The target is an RpiB/LacA/LacB family sugar-phosphate isomerase from the Pseudomonas syringae group.

Target sequence: MGHPVTDFGTHSTAPVLYPDIALAVATAINAGQQRLGILVCGTGIGMAISANKVLGIRAAQAHDTYSAERARKSNDAQILSIGARVIGVELAKSIVKSFLESEFEAARSGAKVDRISAIERDGHQ

Starting binder sequence: DELDKIIDKLVEKAFEQVLNDEKLLKYNDDDAAAIMYDPKTKKLTLLWNGKGKGKPTIILIISDGGIEFEEEEED

In silico complex, binder last:
Amino acid sequence: MGHPVTDFGTHSTAPVLYPDIALAVATAINAGQQRLGILVCGTGIGMAISANKVLGIRAAQAHDTYSAERARKSNDAQILSIGARVIGVELAKSIVKSFLESEFEAARSGAKVDRISAIERDGHQ
Amino acid sequence: DELDKIIDKLVEKAFEQVLNDEKLLKYNDDDAAAIMYDPKTKKLTLLWNGKGKGKPTIILIISDGGIEFEEEEED
Repeated sequence: MGHPVTDFGTHSTAPVLYPDIALAVATAINAGQQRLGILVCGTGIGMAISANKVLGIRAAQAHDTYSAERARKSNDAQILSIGARVIGVELAKSIVKSFLESEFEAARSGAKVDRISAIERDGHQ
Repeated sequence: DELDKIIDKLVEKAFEQVLNDEKLLKYNDDDAAAIMYDPKTKKLTLLWNGKGKGKPTIILIISDGGIEFEEEEED
């Protein structure tokens, strides 16, 4: 069986809380180790908030396929956040596929995303 | 295709980890799961916070070289 396995766990004995999961995903994306992430918790709210604290990361909570599509196409979101207690698993599958299959429309939306990045940058001066 | 079916399974597993249906009927926001995807390598990784204790558990890694599994250690 012996197959290589990527371990994102830590050597720490501290509890792993949902913001730590969001941070791990965001960090992997910033490091170029992964391109896209899907976060799942009860509502998806806290994980979206947590991921958005990481510089360079745009996370979107979406509970419909149109919002998931536009998160990629309009907002260049790298992370989708969903709530397992908000929607059923079958809708979640459709939302995730919509997110993963959509690509950023830079010509149409690039200037607006640049403005989001500028707001982030100015807030960290 | 096969990638779509694998993504569906990962979403199902993530929901199972978060909902913990066997144990709770009430709201519980301690548990979280995540799926990461790199479309260049087709690498998918599923992880969860292990009930808020210790390190996240890696359950499934899928890459261009094939499907790789790690059995979750259970008490």

All structures and effects described here are computed from models of the binding interface, and none is measured.

## Step 1: M36R

Binder M36, in the first strand, lies against target F8, V25 and Q34. With M36R, computed binding goes down, so the starting design remains the parent, the best design so far. Arginine keeps V25 and Q34 but loses F8, and binder Y37 loses a backbone hydrogen bond to target Q34. A charged group probably suits this largely nonpolar patch poorly.

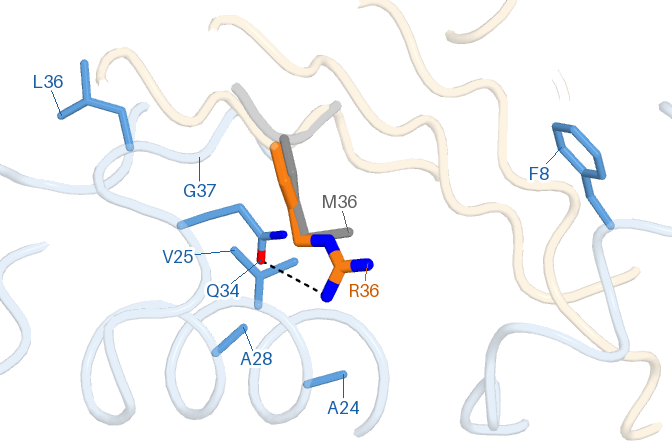
M36R, with the old side chain in gray, the new one in orange and target residues, including F8, V25 and Q34, in blue. Only one of the repeated predictions is pictured each time, with dashes for its possible hydrogen bonds; the text counts only contacts that most of the models share.

## Step 2: I35W

I35W enlarges a first-strand residue that both touches target I38 and pairs with its backbone. The mutant underperforms the parent in silico. Tryptophan additionally reaches target V40 and V96, but binder Y37 loses its backbone pairing with target R35, and binder A32 leaves target Y18. The bulky ring may gain its contacts by unsettling the strand.

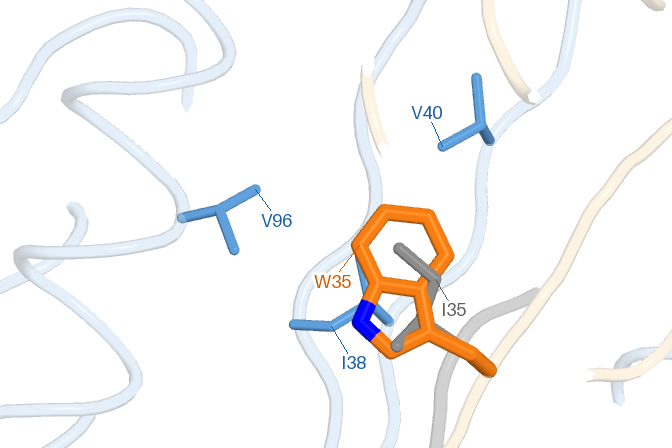
I35W beside target I38, V40 and V96.

## Step 3: D4N

In the first helix, binder D4 touches target K97 and sits near the like charge of target E101. D4N leaves computed binding about the same and is not kept. Asparagine only grazes K97, so relief from repulsion may be offset by weaker attraction to the lysine.

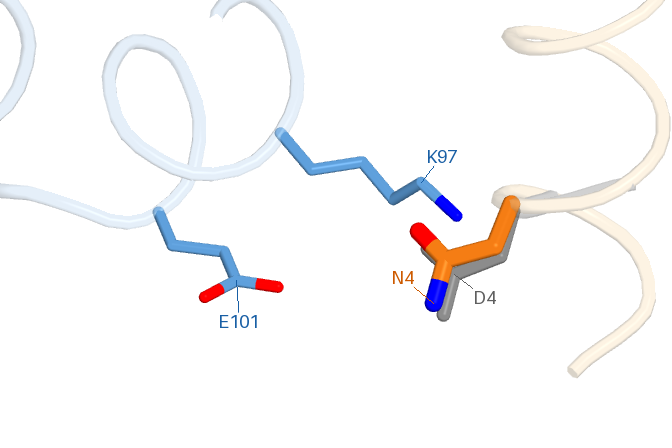
D4N near target K97 and E101.

## Step 4: Y37V

Binder Y37, in the first strand, makes backbone hydrogen bonds to target Q34, R35 and L36 and rests against target L100. Y37V is predicted to be advantageous and enters the parent. Valine retains the R35 and L36 pairing and the L100 contact, though this model lacks the bond to Q34. Binder K43 now touches target Q34, while binder D8 loses its salt bridge to target K97. The contacts offer no clear explanation, but a compact, β-branched residue may fit the paired strand better.

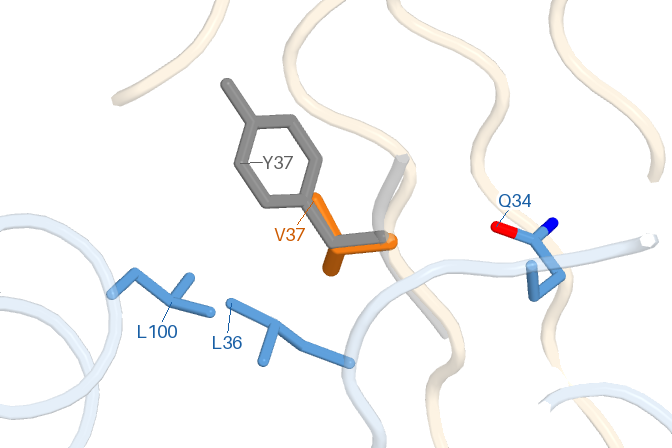
Y37V with target Q34, L36 and L100.

## Step 5: N49Y and E73D

N49Y replaces a loop residue that hydrogen-bonds to the backbone of target V16 and touches V16 and I21, while E73D alters a loop residue with no lasting target contact. Computed binding goes down, and both are discarded. Tyrosine still touches V16 and I21 but lacks the hydrogen bond, and binder D73 stays unengaged. The missing bond is a plausible cause, although the mutations are not tested separately.

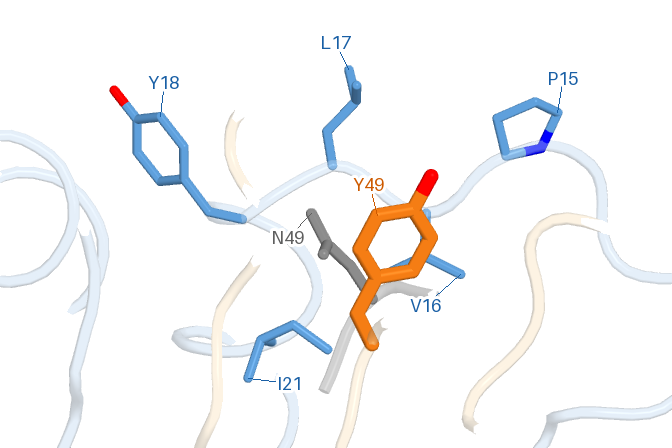
N49Y beside target V16, Y18 and I21.

## Step 6: L19A and T45F

L19A shortens a first-helix residue touching target A84, and T45F replaces a second-strand residue hydrogen-bonded to target Q34. The pair is predicted to be tolerated, with no gain, and the parent stands. Alanine scarcely reaches A84, while phenylalanine trades the hydrogen bond for contact with target F8 and Q34. Gains and losses may roughly cancel.

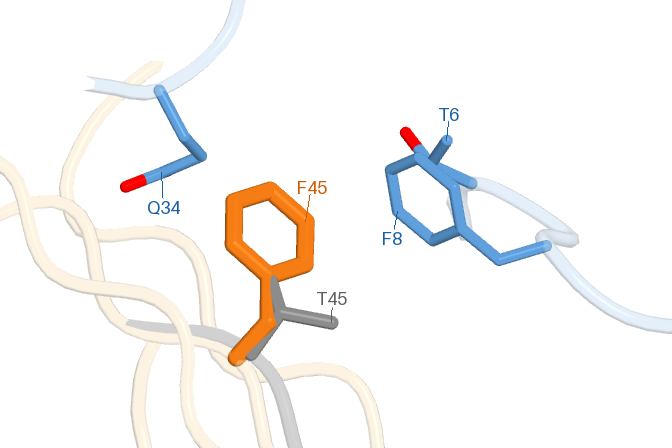
T45F with target T6, F8 and Q34.

## Step 7: D30N

Binder D30, in the loop before the first strand, only brushes target Y18. D30N outperforms the parent in silico and is carried forward. Asparagine hydrogen-bonds to the backbone of target V16 and Y18 and lies against L17. Unlike a carboxylate, its amide can donate as well as accept hydrogen bonds, which probably lets it engage this target loop with almost no change in size.

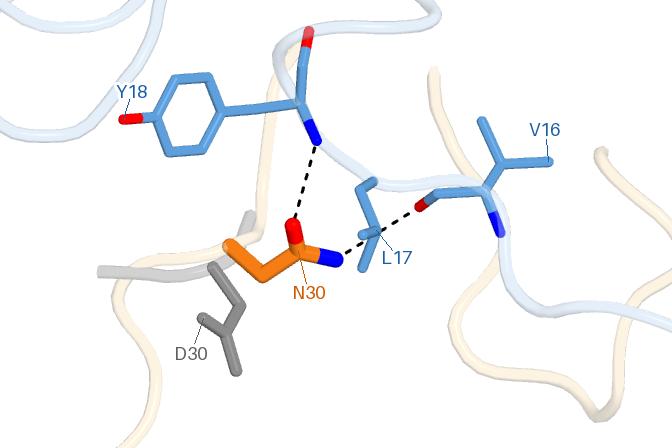
D30N alongside target V16, L17 and Y18.

## Step 8: A32L

Just before the first strand, binder A32 sits against target Y18 and M47. A32L sends computed binding sharply down and is dropped. Leucine keeps both neighbors and adds target I21 and C41, so the contacts alone do not explain the fall. The likeliest reading is crowding in a space that alanine already fills adequately.

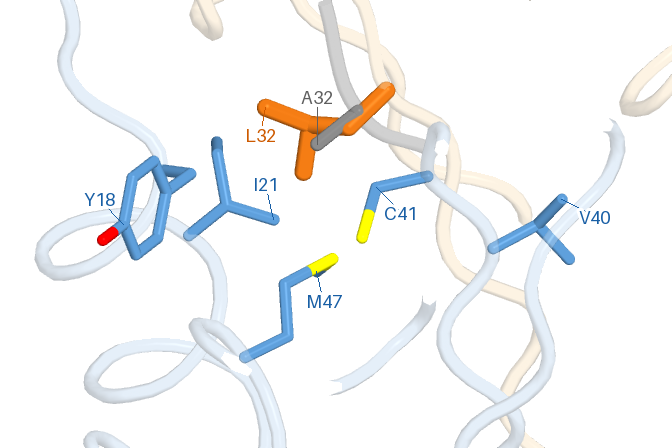
A32L among target Y18, I21, C41 and M47.

## Step 9: K55N

K55N changes a binder loop residue in marginal contact with target S12. The mutant performs on a par with the parent in silico and is set aside. Asparagine skims target G9, T10, H11 and V16, suggesting that neither side chain finds a firm partner.

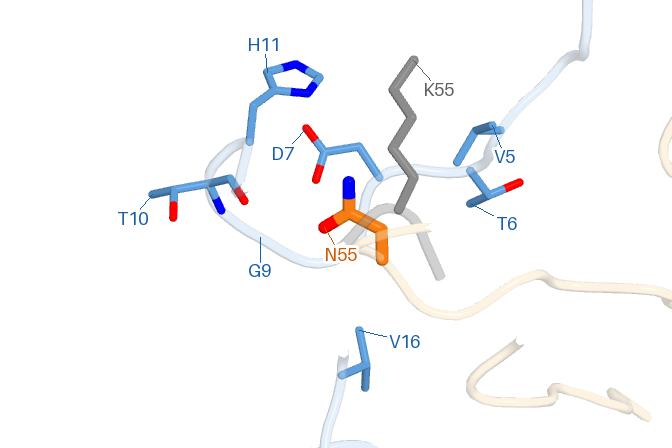
K55N near target G9, T10, H11 and V16, with the old binder superimposed on the new pose.

## Step 10: V11I

From the first helix, binder V11 meets target A92, K93 and V96. Computed binding holds steady with V11I, and the parent keeps valine. Isoleucine retains K93 and V96 but not A92. This face of the target helix appears to accommodate an extra carbon without rewarding it.

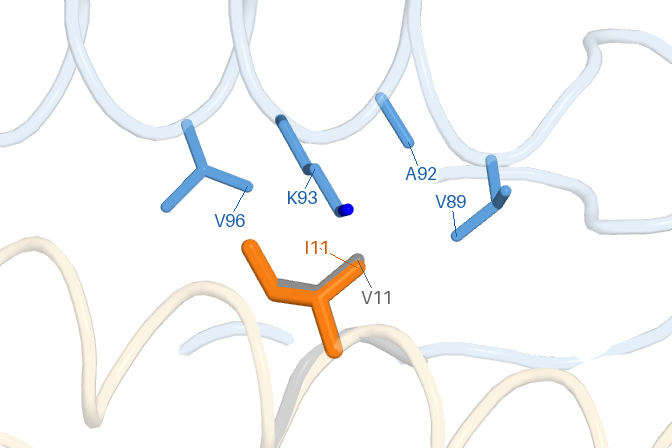
V11I facing target V89, A92, K93 and V96.

## Step 11: K53T

Binder K53 is a loop residue that only just reaches target S12. K53T is predicted to be neutral and is not adopted. Threonine makes an equally faint contact with target A14, as might be expected at the rim of an interface.

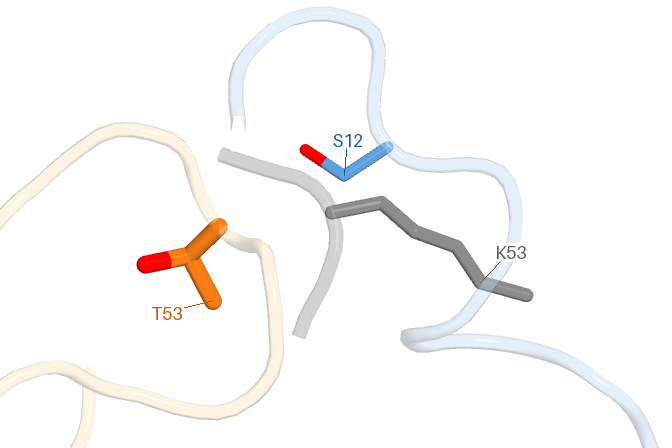
K53T near target S12, with the old binder superimposed on the new pose.

## Step 12: L19A

L19A, now on its own, trims the first-helix leucine that touches target A84. Computed binding is essentially unchanged, and leucine stays. Alanine has no persistent target contact, which suggests that the leucine's contact contributes little.

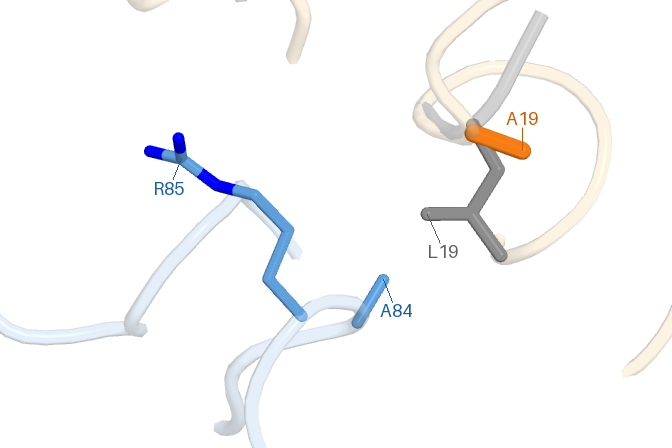
L19A beside target A84 and R85.

## Step 13: M36H

In the current parent, binder M36 touches target V25 and Q34. M36H is predicted to be severely damaging and is rejected. Histidine keeps those neighbors, but backbone hydrogen bonds from binder V37 and D38 to the target's Q34–R35 segment are lost. As arginine also fares poorly, the site seems to favor a flexible, nonpolar side chain that leaves the adjoining backbone undisturbed.

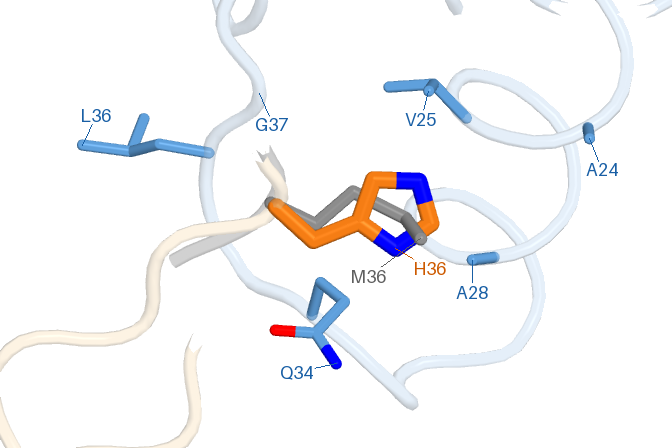
M36H among target V25, A28, Q34 and L36.

## Step 14: E68D

E68D shortens a fourth-strand binder residue that has no stable contact with the target. The mutant roughly matches the parent in silico and is not retained. Aspartate is likewise unengaged and has the same charge, so the interface probably senses little difference.

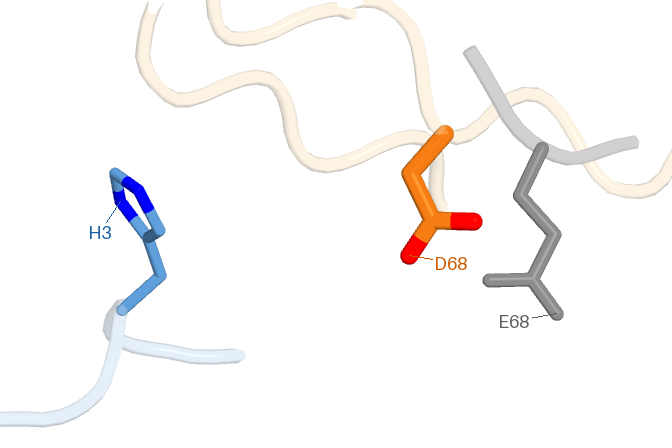
E68D shown with target H3.

## Step 15: E68Y

E68Y puts an aromatic ring in place of the same unengaged glutamate. It is predicted to be tolerated without benefit, leaving the parent as it is. Tyrosine reaches target H3, binder L47 touches target I21, and binder G54 forms a backbone hydrogen bond with target A14. These additions may be too peripheral to matter.

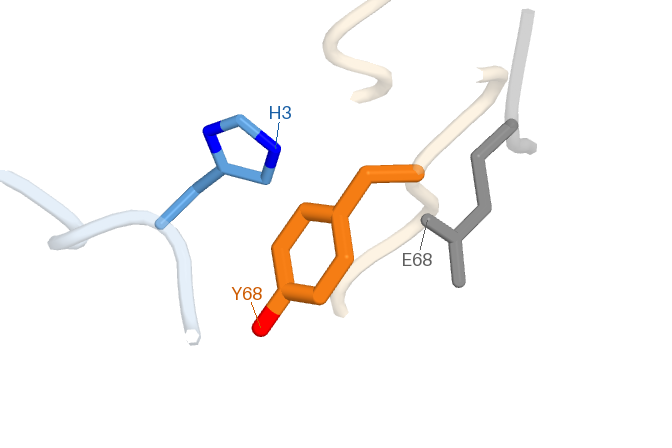
E68Y and target H3, with the old binder superimposed on the new pose.

## Step 16: D38T

At the end of the first strand, binder D38 makes a backbone hydrogen bond to target Q34 and lies against target R35. Computed binding goes down steeply with D38T, and aspartate stays. Threonine preserves the hydrogen bond but loses R35, while binder V37 parts from target L100. Removing a negative charge beside the arginine may loosen this end of the strand.

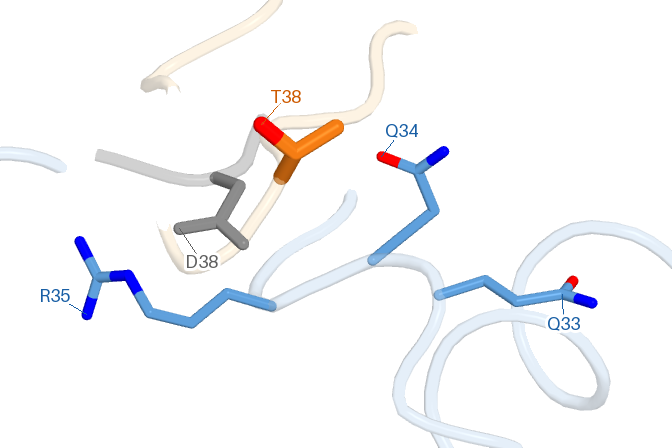
D38T next to target Q33, Q34 and R35.

## Step 17: F15M and D29L

F15M replaces a first-helix ring nestled among target V40, I82, A84, I87, V89 and A92, and D29L changes a loop residue that grazes target Y18. Together they leave computed binding about level, and neither is kept. Methionine retains only A84, V89 and A92, while leucine skims target P15, V16 and L17. Binder N30 loses its hydrogen bonds to that loop, but binder G54 and P56 gain contacts with target A14 and I21, respectively. These gains may compensate, though the separate effects of the mutations are unknown.

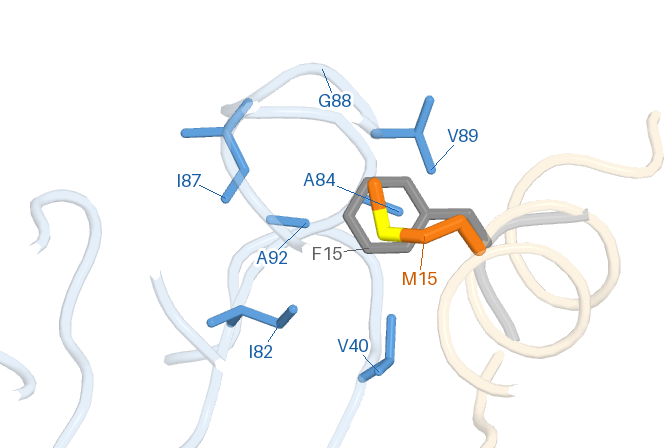
F15M amid target V40, I82, A84, I87, V89 and A92.

## Step 18: D38L

D38L substitutes a nonpolar side chain for the binder aspartate that adjoins target R35 and bonds through the backbone to Q34. The mutant underperforms in silico by a wide margin and is discarded. Leucine touches Q34 but loses both original interactions, the binder shifts on the target, and binder N30 loses its hydrogen bonds. Together with D38T, this suggests that aspartate's charge or shape helps position the strand.

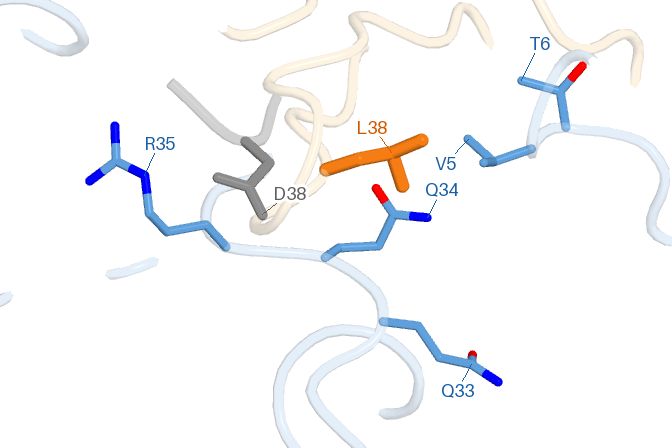
D38L with target Q33, Q34 and R35.

## Step 19: D8K and K40E

D8K reverses the charge of a first-helix residue touching target K93, and K40E reverses that of a loop residue near the like-charged target R35. Computed binding goes up, and both mutations are kept. Binder E40 forms a salt bridge with R35, binder K8 still touches K93, and binder G54 and P56 gain contacts with target A14 and I21. Turning repulsion into attraction at R35 is a plausible reason, but neither mutation is tested alone.

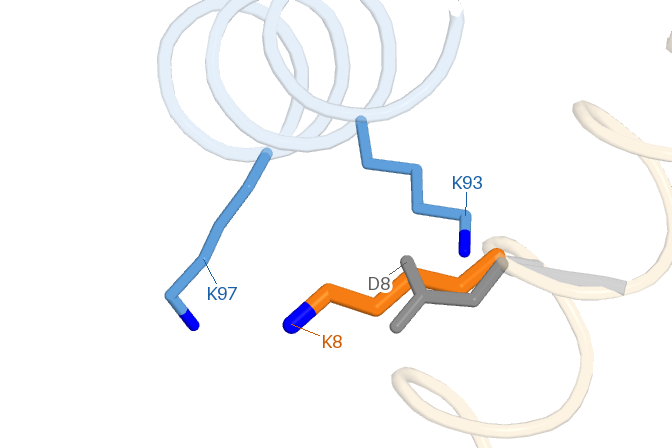
D8K beside target K93 and K97.

## The resulting design

The best design overall carries D8K, D30N, Y37V and K40E. It far outperforms the starting binder in silico, and its interface is predicted with confidence.

Final sequence: DELDKIIKKLVEKAFEQVLNDEKLLKYNDNDAAAIMVDPETKKLTLLWNGKGKGKPTIILIISDGGIEFEEEEED

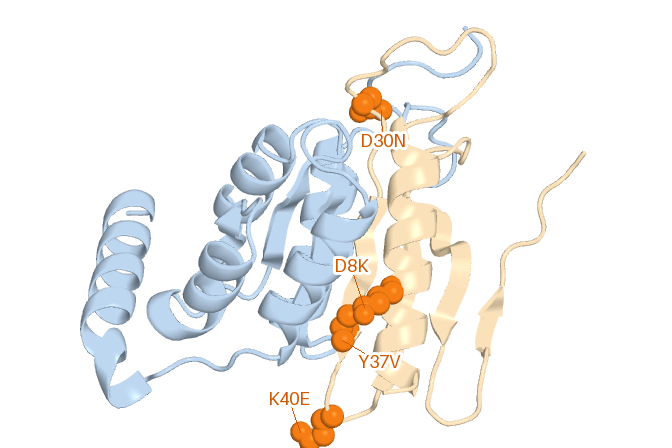
The whole final complex, with the target in pale blue, the binder in pale orange and side chains that differ from the start as orange spheres.

The predictions favor a binder strand that pairs with the target backbone between R35 and V40, through binder A33, I35 and V37. In and beside this strand they prefer nonpolar side chains of limited bulk: alanine at 32, isoleucine at 35, methionine at 36 and valine at 37. At one end, they favor binder N30, whose amide bonds to the backbone of target V16 and Y18. At the other, they favor binder D38 beside target R35, and also the salt-bridging E40, at least in company with K8.

The binder's first helix covers a nonpolar target surface through V11, A14, F15 and V18. The mutations tried at 11, 15 and 19 appear tolerated, although F15M is seen only with D29L, and those at peripheral positions 53, 55 and 68 make little difference.

The models argue against extra bulk at binder 32 or 35, charged or polar replacements at 36, loss of aspartate at 38 and, less certainly, loss of the hydrogen-bonding amide at 49. On this target, added contacts do little for predicted binding when they come at the expense of the paired strand.